Side-chain requirements of a minibinder against a DUF2249 domain

The chemical problem at this site was its mixed character. Hydrophobic side chains sat among threonines and a glutamine on a helical surface, bordered by arginines on a strand and a loop, so a binder had to cover nonpolar patches while accommodating polar and charged groups. The target was a DUF2249 domain-containing protein from a Dehalococcoidia bacterium, possibly represented by a single domain.

Target sequence: MTDAREVDLRGIDLSQLVAHAQLVIDAATAGEHLLVLADHQVVLTYLVPTAATNGLRCRFGPPDGGVWRVELSPRQKPASAEPDAGKE

The starting minibinder had 94 residues and met the target through its first two helices: QEEEREEDIEDIILQIELMIVFGQKFLRKVKKNPDDEELIEDLKRYMKFVEGYLKRVVEKLEKISKETGDERYARLVRRAKKLMREIEEFLRSQ

Modelled complex:
């Protein structure tokens, strides 16, 4: 879908980048589709595992021109909707 | 090339600490959902990303650890390498 809202995290100090990335996670969890632009790999360090643990789809490729493009969206989970159901 | 040299070390430390903390959470989530192929592929991508970063910075951190006598840098590297081994072992069992 090309309707992703672009969120530009380039130029943000590394010490603050995680807090900004958390706002992105919150928006995607609320149902938004987002394209995140970043110039530091720390965004991936945070977004990839955090999206996975929050049930979000996260897709990214190698950087292009020094820019990481990370797509976040709500995860469509059609089959096993109960991840802890009867399986231990 | 010039004045940003000192912040590189602090940024490296922060990056590795985050890689460990969030990587451990990620691995735990994937282990609880071993049939989720999307999560496994995401973990593989994450592992390659972390491995590439560590290859660029480990030599620098070990050198600084020797120069300063501060064992925290070397310990951080060991913790990151342990996480990578744990991820590799899990993925190999899949």

All structures and effects on binding were computed from predictions of the interface, and none was measured. Each step made one or more swaps in the binder and was compared with the template, the best design up to that point.

The p.Leu14Val change seemed to do nothing to predicted binding, and the template stood. The binder's Leu14, on the first helix, had only grazed the target's own Leu14, and the shorter valine made no lasting contact. So marginal a touch was apparently dispensable.

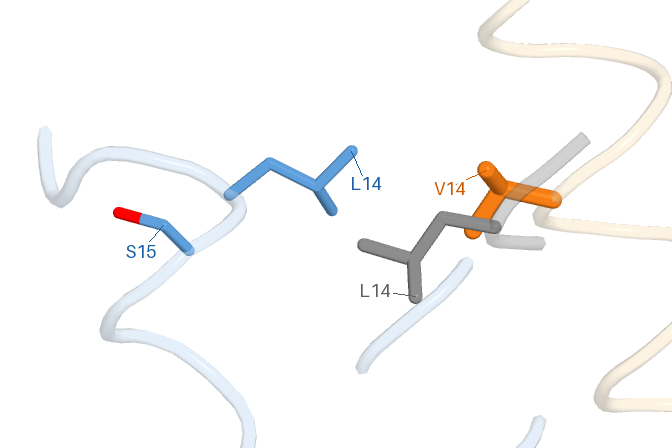
The p.Leu14Val swap near target Leu14 and Ser15, with the old side chain in gray, the new in orange and target residues in blue. The close-ups each come from a single predicted structure, whose polar contacts are dashed; the description keeps to bonds found in a majority of the models.

Swapping in p.Phe22Ile and p.Phe26Tyr was predicted to leave a far weaker binder, and neither was kept. These first-helix phenylalanines had flanked target Pro49, with Phe22 also against target Tyr46 and Phe26 against target Ala52. The variant could not be placed reliably. Branching at position 22 or an added hydroxyl at 26 might have spoiled the fit, but the two were not separated.

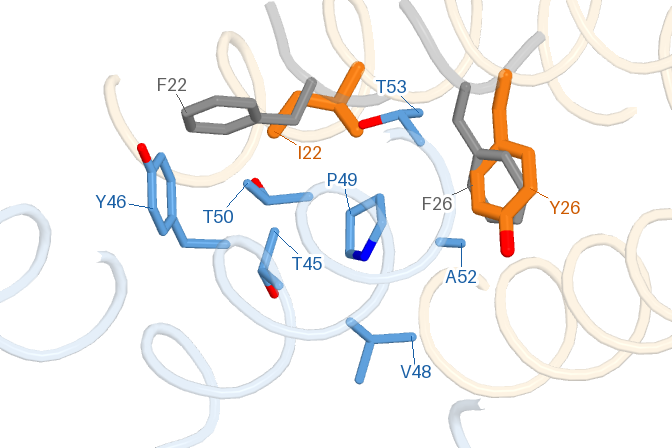
The p.Phe22Ile and p.Phe26Tyr swaps beside target Tyr46, Pro49, Ala52 and Thr53.

In the p.Phe49Leu variant, modelled recognition of the target was intact, and the template remained. On the binder's second helix, Phe49 had rested against target Gln41, Leu44 and Thr45. Leucine lost Thr45 but retained the others and hydrogen-bonded to the Gln41 backbone, suggesting that an aromatic ring was not essential here.

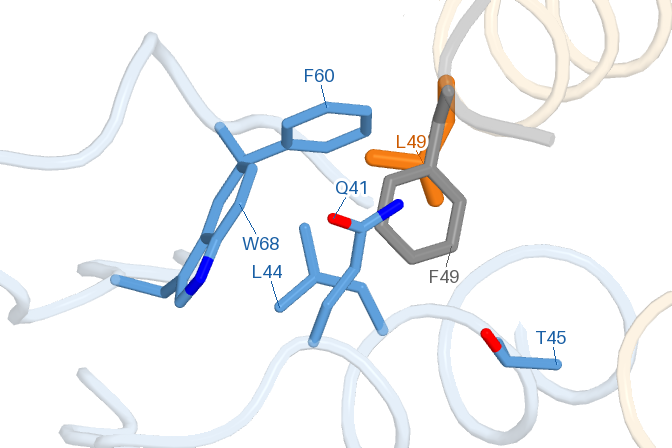
The p.Phe49Leu swap among target Gln41, Leu44, Thr45, Phe60 and Trp68.

Once p.Asp11Ile and p.Lys29Met were introduced, the computed interaction persisted essentially unaltered, and neither was retained. Position 11 still met target Leu14, and position 29 still met target Thr53. Trading charges for hydrophobic side chains at these ends of the first helix's contact face brought no evident benefit.

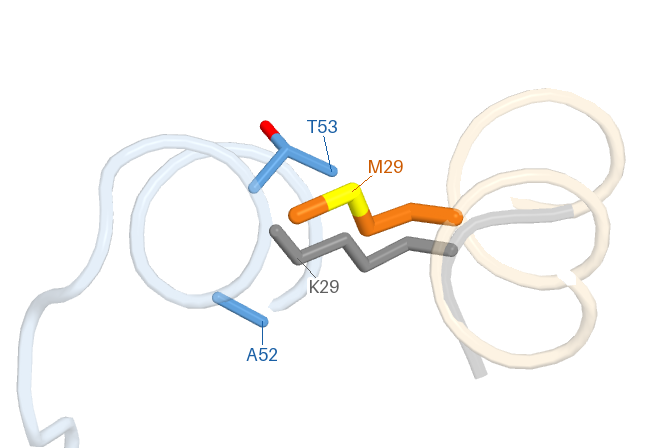
The p.Lys29Met swap near target Ala52 and Thr53.

The combined p.Phe22Trp and p.Tyr46Gln change seemed to hurt predicted binding severely and was discarded. Binder Phe22 had lain against target Tyr46 and Pro49, while the binder's own Tyr46, on the second helix, had covered target Thr45, Val48 and Pro49. No dependable complex emerged. Crowding by tryptophan and loss of the tyrosine ring were both plausible causes.

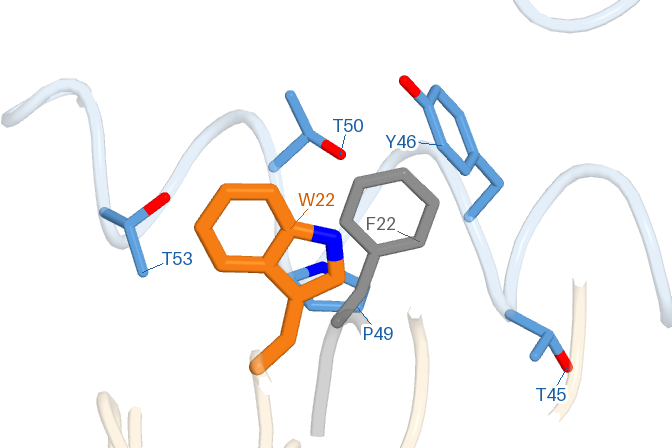
The p.Phe22Trp swap near target Tyr46, Pro49 and Thr50.

Swapping in p.Phe49Ile and p.Arg56Glu left what was predicted to be an equally good binder, so the template was unchanged. Ile49 held target Gln41 and Leu44 and reached Phe60 in place of Thr45, while position 56 skimmed target Gln41 with either charge. Elsewhere, binder Lys25 gained target Thr53 and binder Tyr53 gained target Val42, but binder Gln15 lost its hydrogen bond to target Thr45 and binder Leu39 left target Ala52. These shifts may have cancelled out.

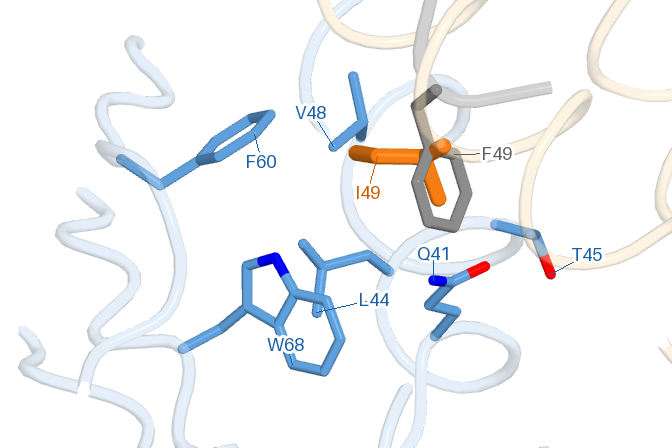
The p.Phe49Ile swap among target Gln41, Leu44, Phe60 and Trp68.

In the p.Asp11Asn variant, predicted recognition was much as before, and the swap was set aside. Asparagine leaned on target Leu14 just as aspartate had, so the negative charge appeared unimportant.

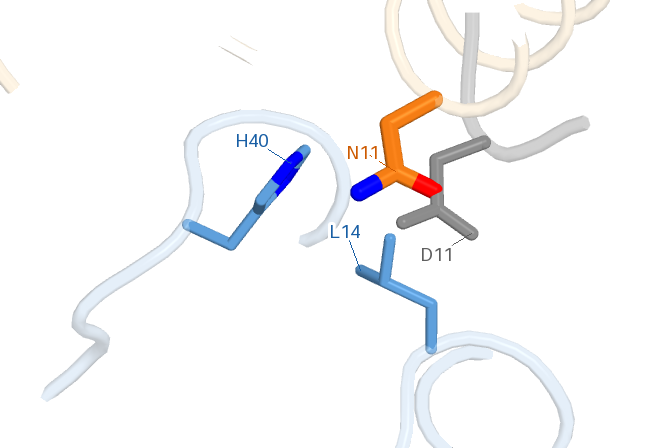
The p.Asp11Asn swap near target Leu14 and His40.

Once p.Asp42Glu was introduced, the modelled interaction strengthened, and this variant became the template. Asp42, on the binder's second helix, had scarcely reached target Cys58. Glutamate hydrogen-bonded to the Cys58 backbone and formed a salt bridge with target Arg75. The extra methylene probably brought the same charge within range of both partners.

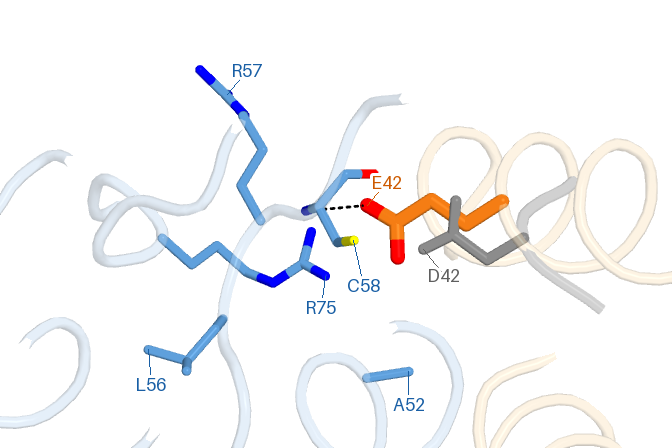
The p.Asp42Glu swap beside target Arg57, Cys58 and Arg75.

The paired p.Lys25Leu and p.Glu42Asp change seemed to hurt computed binding and was not adopted. Binder position 25 only brushed target Thr53, whether lysine or leucine. Asp42, however, gave up the bonds to target Cys58 and Arg75. Since the preceding step had isolated that difference, the shorter acid was the likely cause.

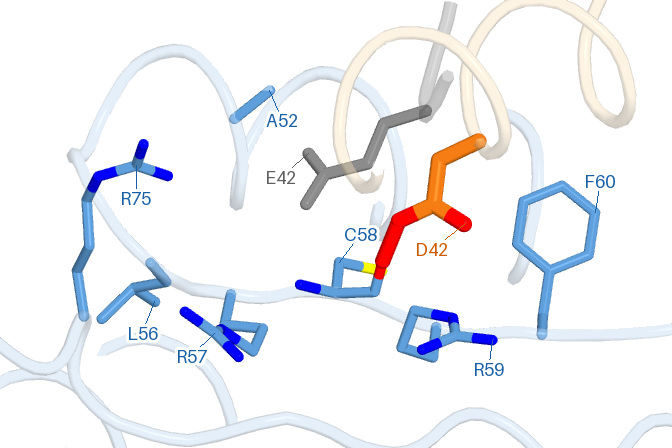
The p.Glu42Asp swap beside target Arg57, Cys58 and Arg75.

Swapping in p.Leu18Ser and p.Glu42Arg gave a far weaker predicted binder, and the template was retained. Leu18, on the first helix, had lightly touched target Val42 and Thr45, and Glu42 had engaged target Cys58 and Arg75. The variant found no convincing position on the target. Repulsion between the new arginine and target Arg75 was a reasonable inference, although losing the leucine could also have mattered.

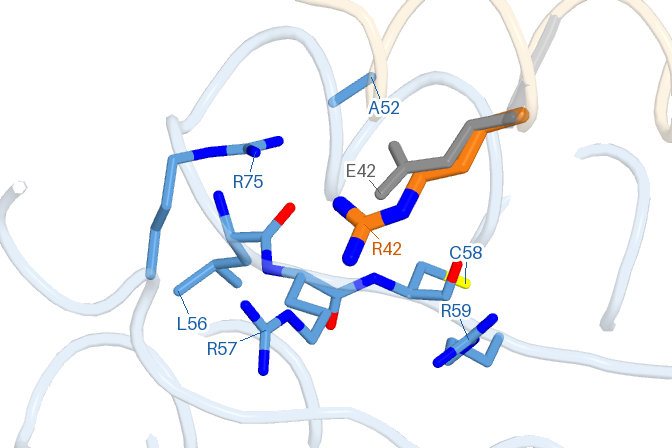
The p.Glu42Arg swap near target Arg57, Cys58 and Arg75, with the variant laid onto the earlier design's pose.

In the variant carrying p.Gln15Asn and p.Phe22Lys, predicted recognition was better, and both swaps entered the template. Asn15 gave up glutamine's contacts with target Gln41 but stayed against Val42 and kept the hydrogen bond to Thr45. Lys22 preserved the packing against target Tyr46 and Pro49 and added a hydrogen bond to Thr50, while binder Met19 eased away from target Thr45. Lysine's flexible hydrocarbon stem and polar tip may have suited this mixed patch, though the gain belonged to the pair.

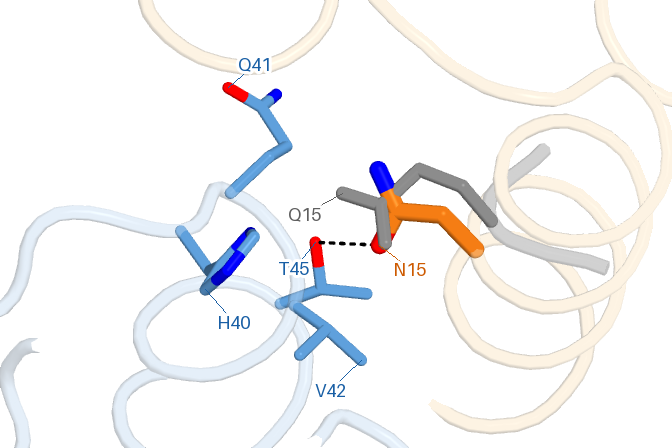
The p.Gln15Asn swap beside target Gln41, Val42 and Thr45.

Once p.Met19Pro and p.Tyr46Phe were introduced, the computed interaction weakened, and both were dropped. Binder Phe46 still covered target Val48 and Pro49 but lost tyrosine's packing on Thr45 and its hydrogen bond to that residue's backbone. Binder Pro19 and Phe49 now pressed on target Thr45, while binder Asn15 lost its hydrogen bond there. The missing hydroxyl, a proline distorting the first helix, or both could have been responsible.

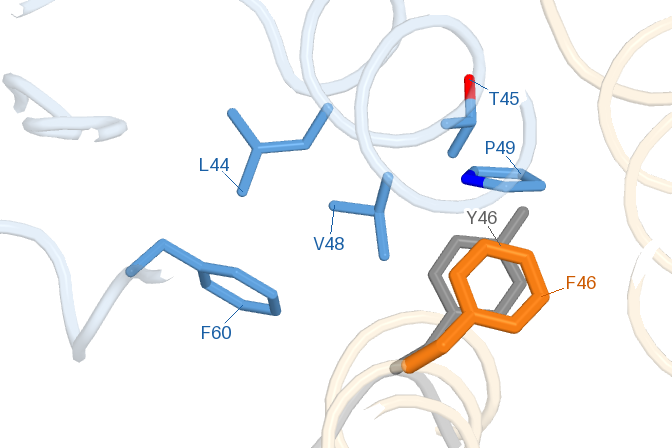
The p.Tyr46Phe swap beside target Thr45, Val48 and Pro49.

The joint p.Val50Ile and p.Tyr53Ile change seemed to help predicted binding and was carried into the template. Both lay on the second helix, where position 50 had no stable target contact before or after, and Ile53 rested on target Gln41 as tyrosine had. The contacts did not explain the gain.

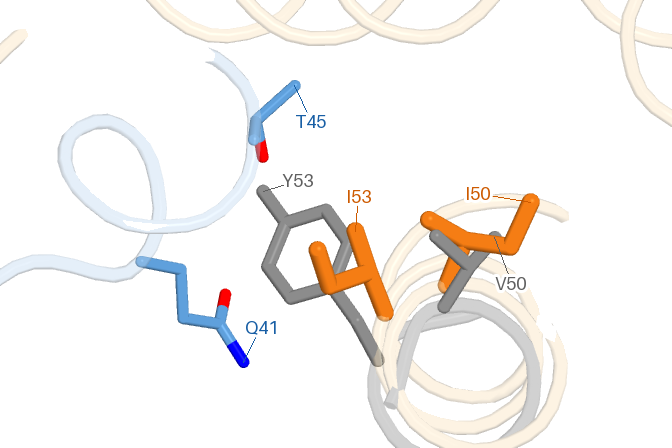
The p.Val50Ile and p.Tyr53Ile swaps near target Gln41 and Thr45.

Swapping in p.Glu6Lys and p.Phe49His was expected to leave a weaker binder, and the template stayed. Position 6, in a binder loop, remained clear of the target. Phe49 by now touched target Gln41, Leu44, Phe60 and Trp68, and histidine lost both aromatic partners while hydrogen-bonding to Thr45. Binder Asn15 and Tyr46 also gained packing on target Thr45, evidently without compensating. As leucine and isoleucine had been tolerated, histidine's polarity was the likelier fault.

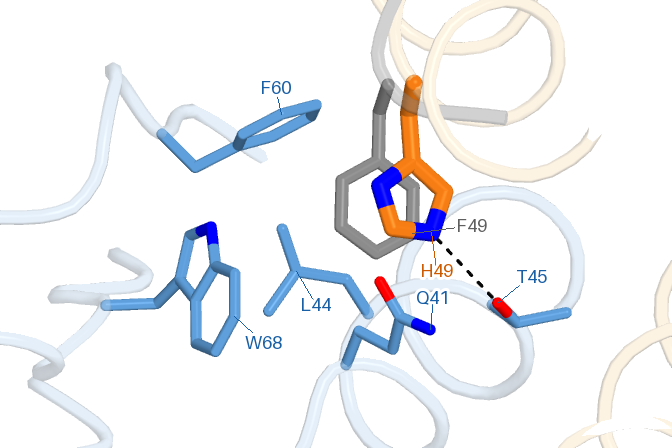
The p.Phe49His swap among target Leu44, Thr45, Phe60 and Trp68.

In the variant with p.Leu18Lys and p.Leu39Ile, modelled recognition was far poorer, and neither swap was kept. Binder Leu18 had made glancing contacts with target Val18, Val42, Thr45 and Tyr46, and binder Leu39 had lain against target Arg75. No trustworthy binding arrangement was found. A charge facing that largely nonpolar patch may have been costly, but branching at position 39 could not be excluded as a cause.

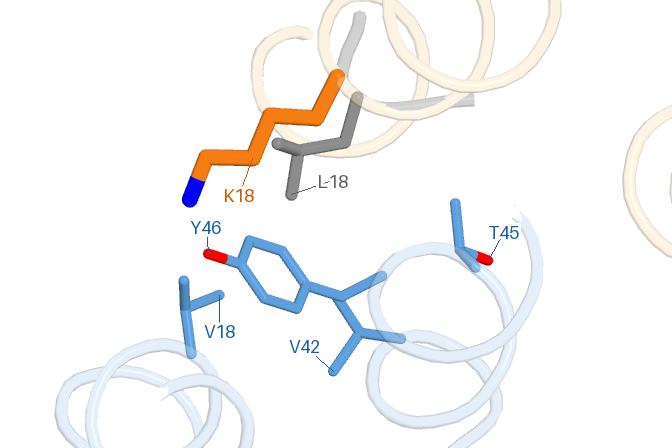
The p.Leu18Lys swap near target Val18, Val42, Thr45 and Tyr46, with the variant laid onto the earlier design's pose.

Once p.Glu7Lys and p.Asn15Gln were introduced, the predicted interaction held roughly steady, and the template was left alone. Loop position 7 stayed away from the target, while Gln15 exchanged asparagine's contacts with target Val42 and Thr45 for Gln41. Binder Leu18 settled on target Tyr46 and binder Met19 on target Thr45, but binder Tyr46 lost its backbone hydrogen bond. Tolerance of this reversal hinted that Lys22 had mattered more than Asn15 in their shared gain.

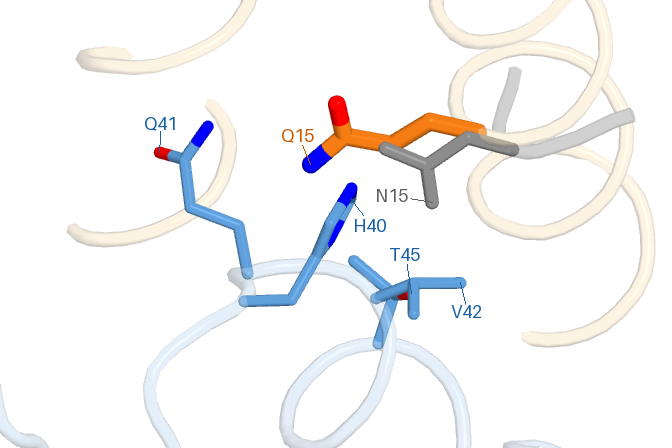
The p.Asn15Gln swap beside target Gln41, Val42 and Thr45.

The p.Asp70Asn change seemed to make no difference to computed binding and was not taken up. Neither side chain reached the target from this binder loop, and binder Leu39 slipped off target Arg75 at no apparent cost.

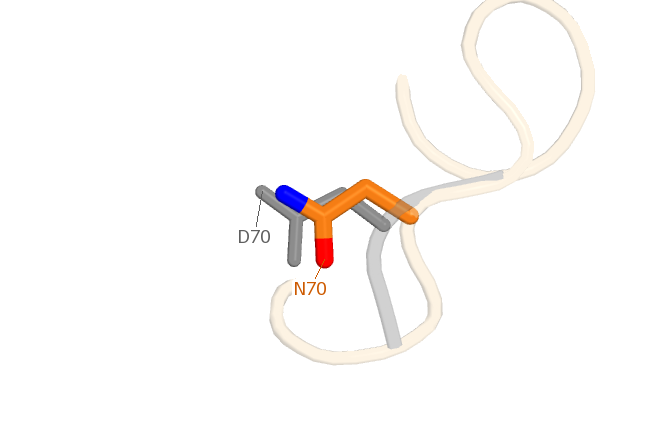
The p.Asp70Asn swap, with the old binder laid onto the new pose and no target residue close enough to draw.

Swapping in p.Glu38Ala and p.Glu42Lys left a far weaker binder in the prediction, and both were rejected. Binder Glu38 had formed salt bridges with target Arg57 and Arg75, and Glu42 had bonded to target Cys58 and Arg75. The variant had no reliable placement. Removing one acid and reversing the other's charge probably destroyed the match with this basic patch, although their separate shares were unknown.

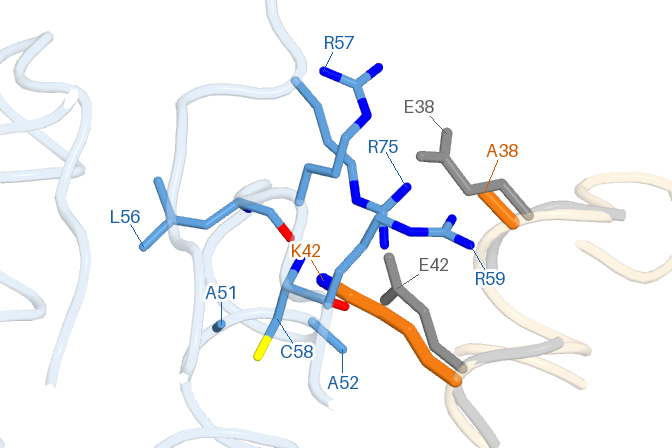
The p.Glu38Ala and p.Glu42Lys swaps near target Arg57, Cys58 and Arg75, with the variant laid onto the earlier design's pose.

The best design overall carried p.Gln15Asn, p.Phe22Lys, p.Asp42Glu, p.Val50Ile and p.Tyr53Ile. Its interface was modelled with confidence, and it was predicted to bind far better than the starting design.

Its sequence was: QEEEREEDIEDIILNIELMIVKGQKFLRKVKKNPDDEELIEELKRYMKFIEGILKRVVEKLEKISKETGDERYARLVRRAKKLMREIEEFLRSQ

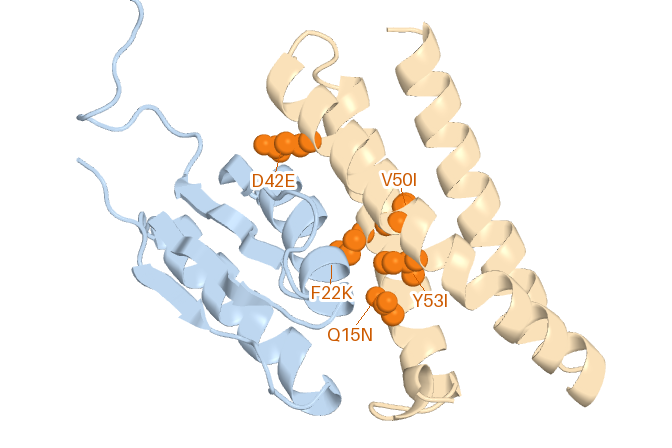
The whole final complex, with the target in pale blue, the binder in pale orange and side chains that differ from the start as orange spheres.

The predictions favored acids at binder positions 38 and 42, facing target Arg57 and Arg75, and the clearest single lesson was that position 42 needed the reach of glutamate. They favored a hydrophobic side chain at binder position 49, against target Leu44, Phe60 and Trp68. Around target Pro49, the preferred binder residues were Phe26, Tyr46 and Lys22, the latter two also hydrogen-bonding to the target's Thr45 backbone and Thr50, respectively. Either amide served at binder position 15, isoleucines at 50 and 53 helped as a pair, and position 11 was permissive.

On the evidence of paired swaps, the predictions argued against a positive charge at binder position 42, polar residues at 18 or 49, proline at 19, isoleucine or tryptophan at 22, and loss of the tyrosine at 46. The favored binder covered the target's helical face with nonpolar surface and placed polar tips within reach of its threonines, backbone and arginines.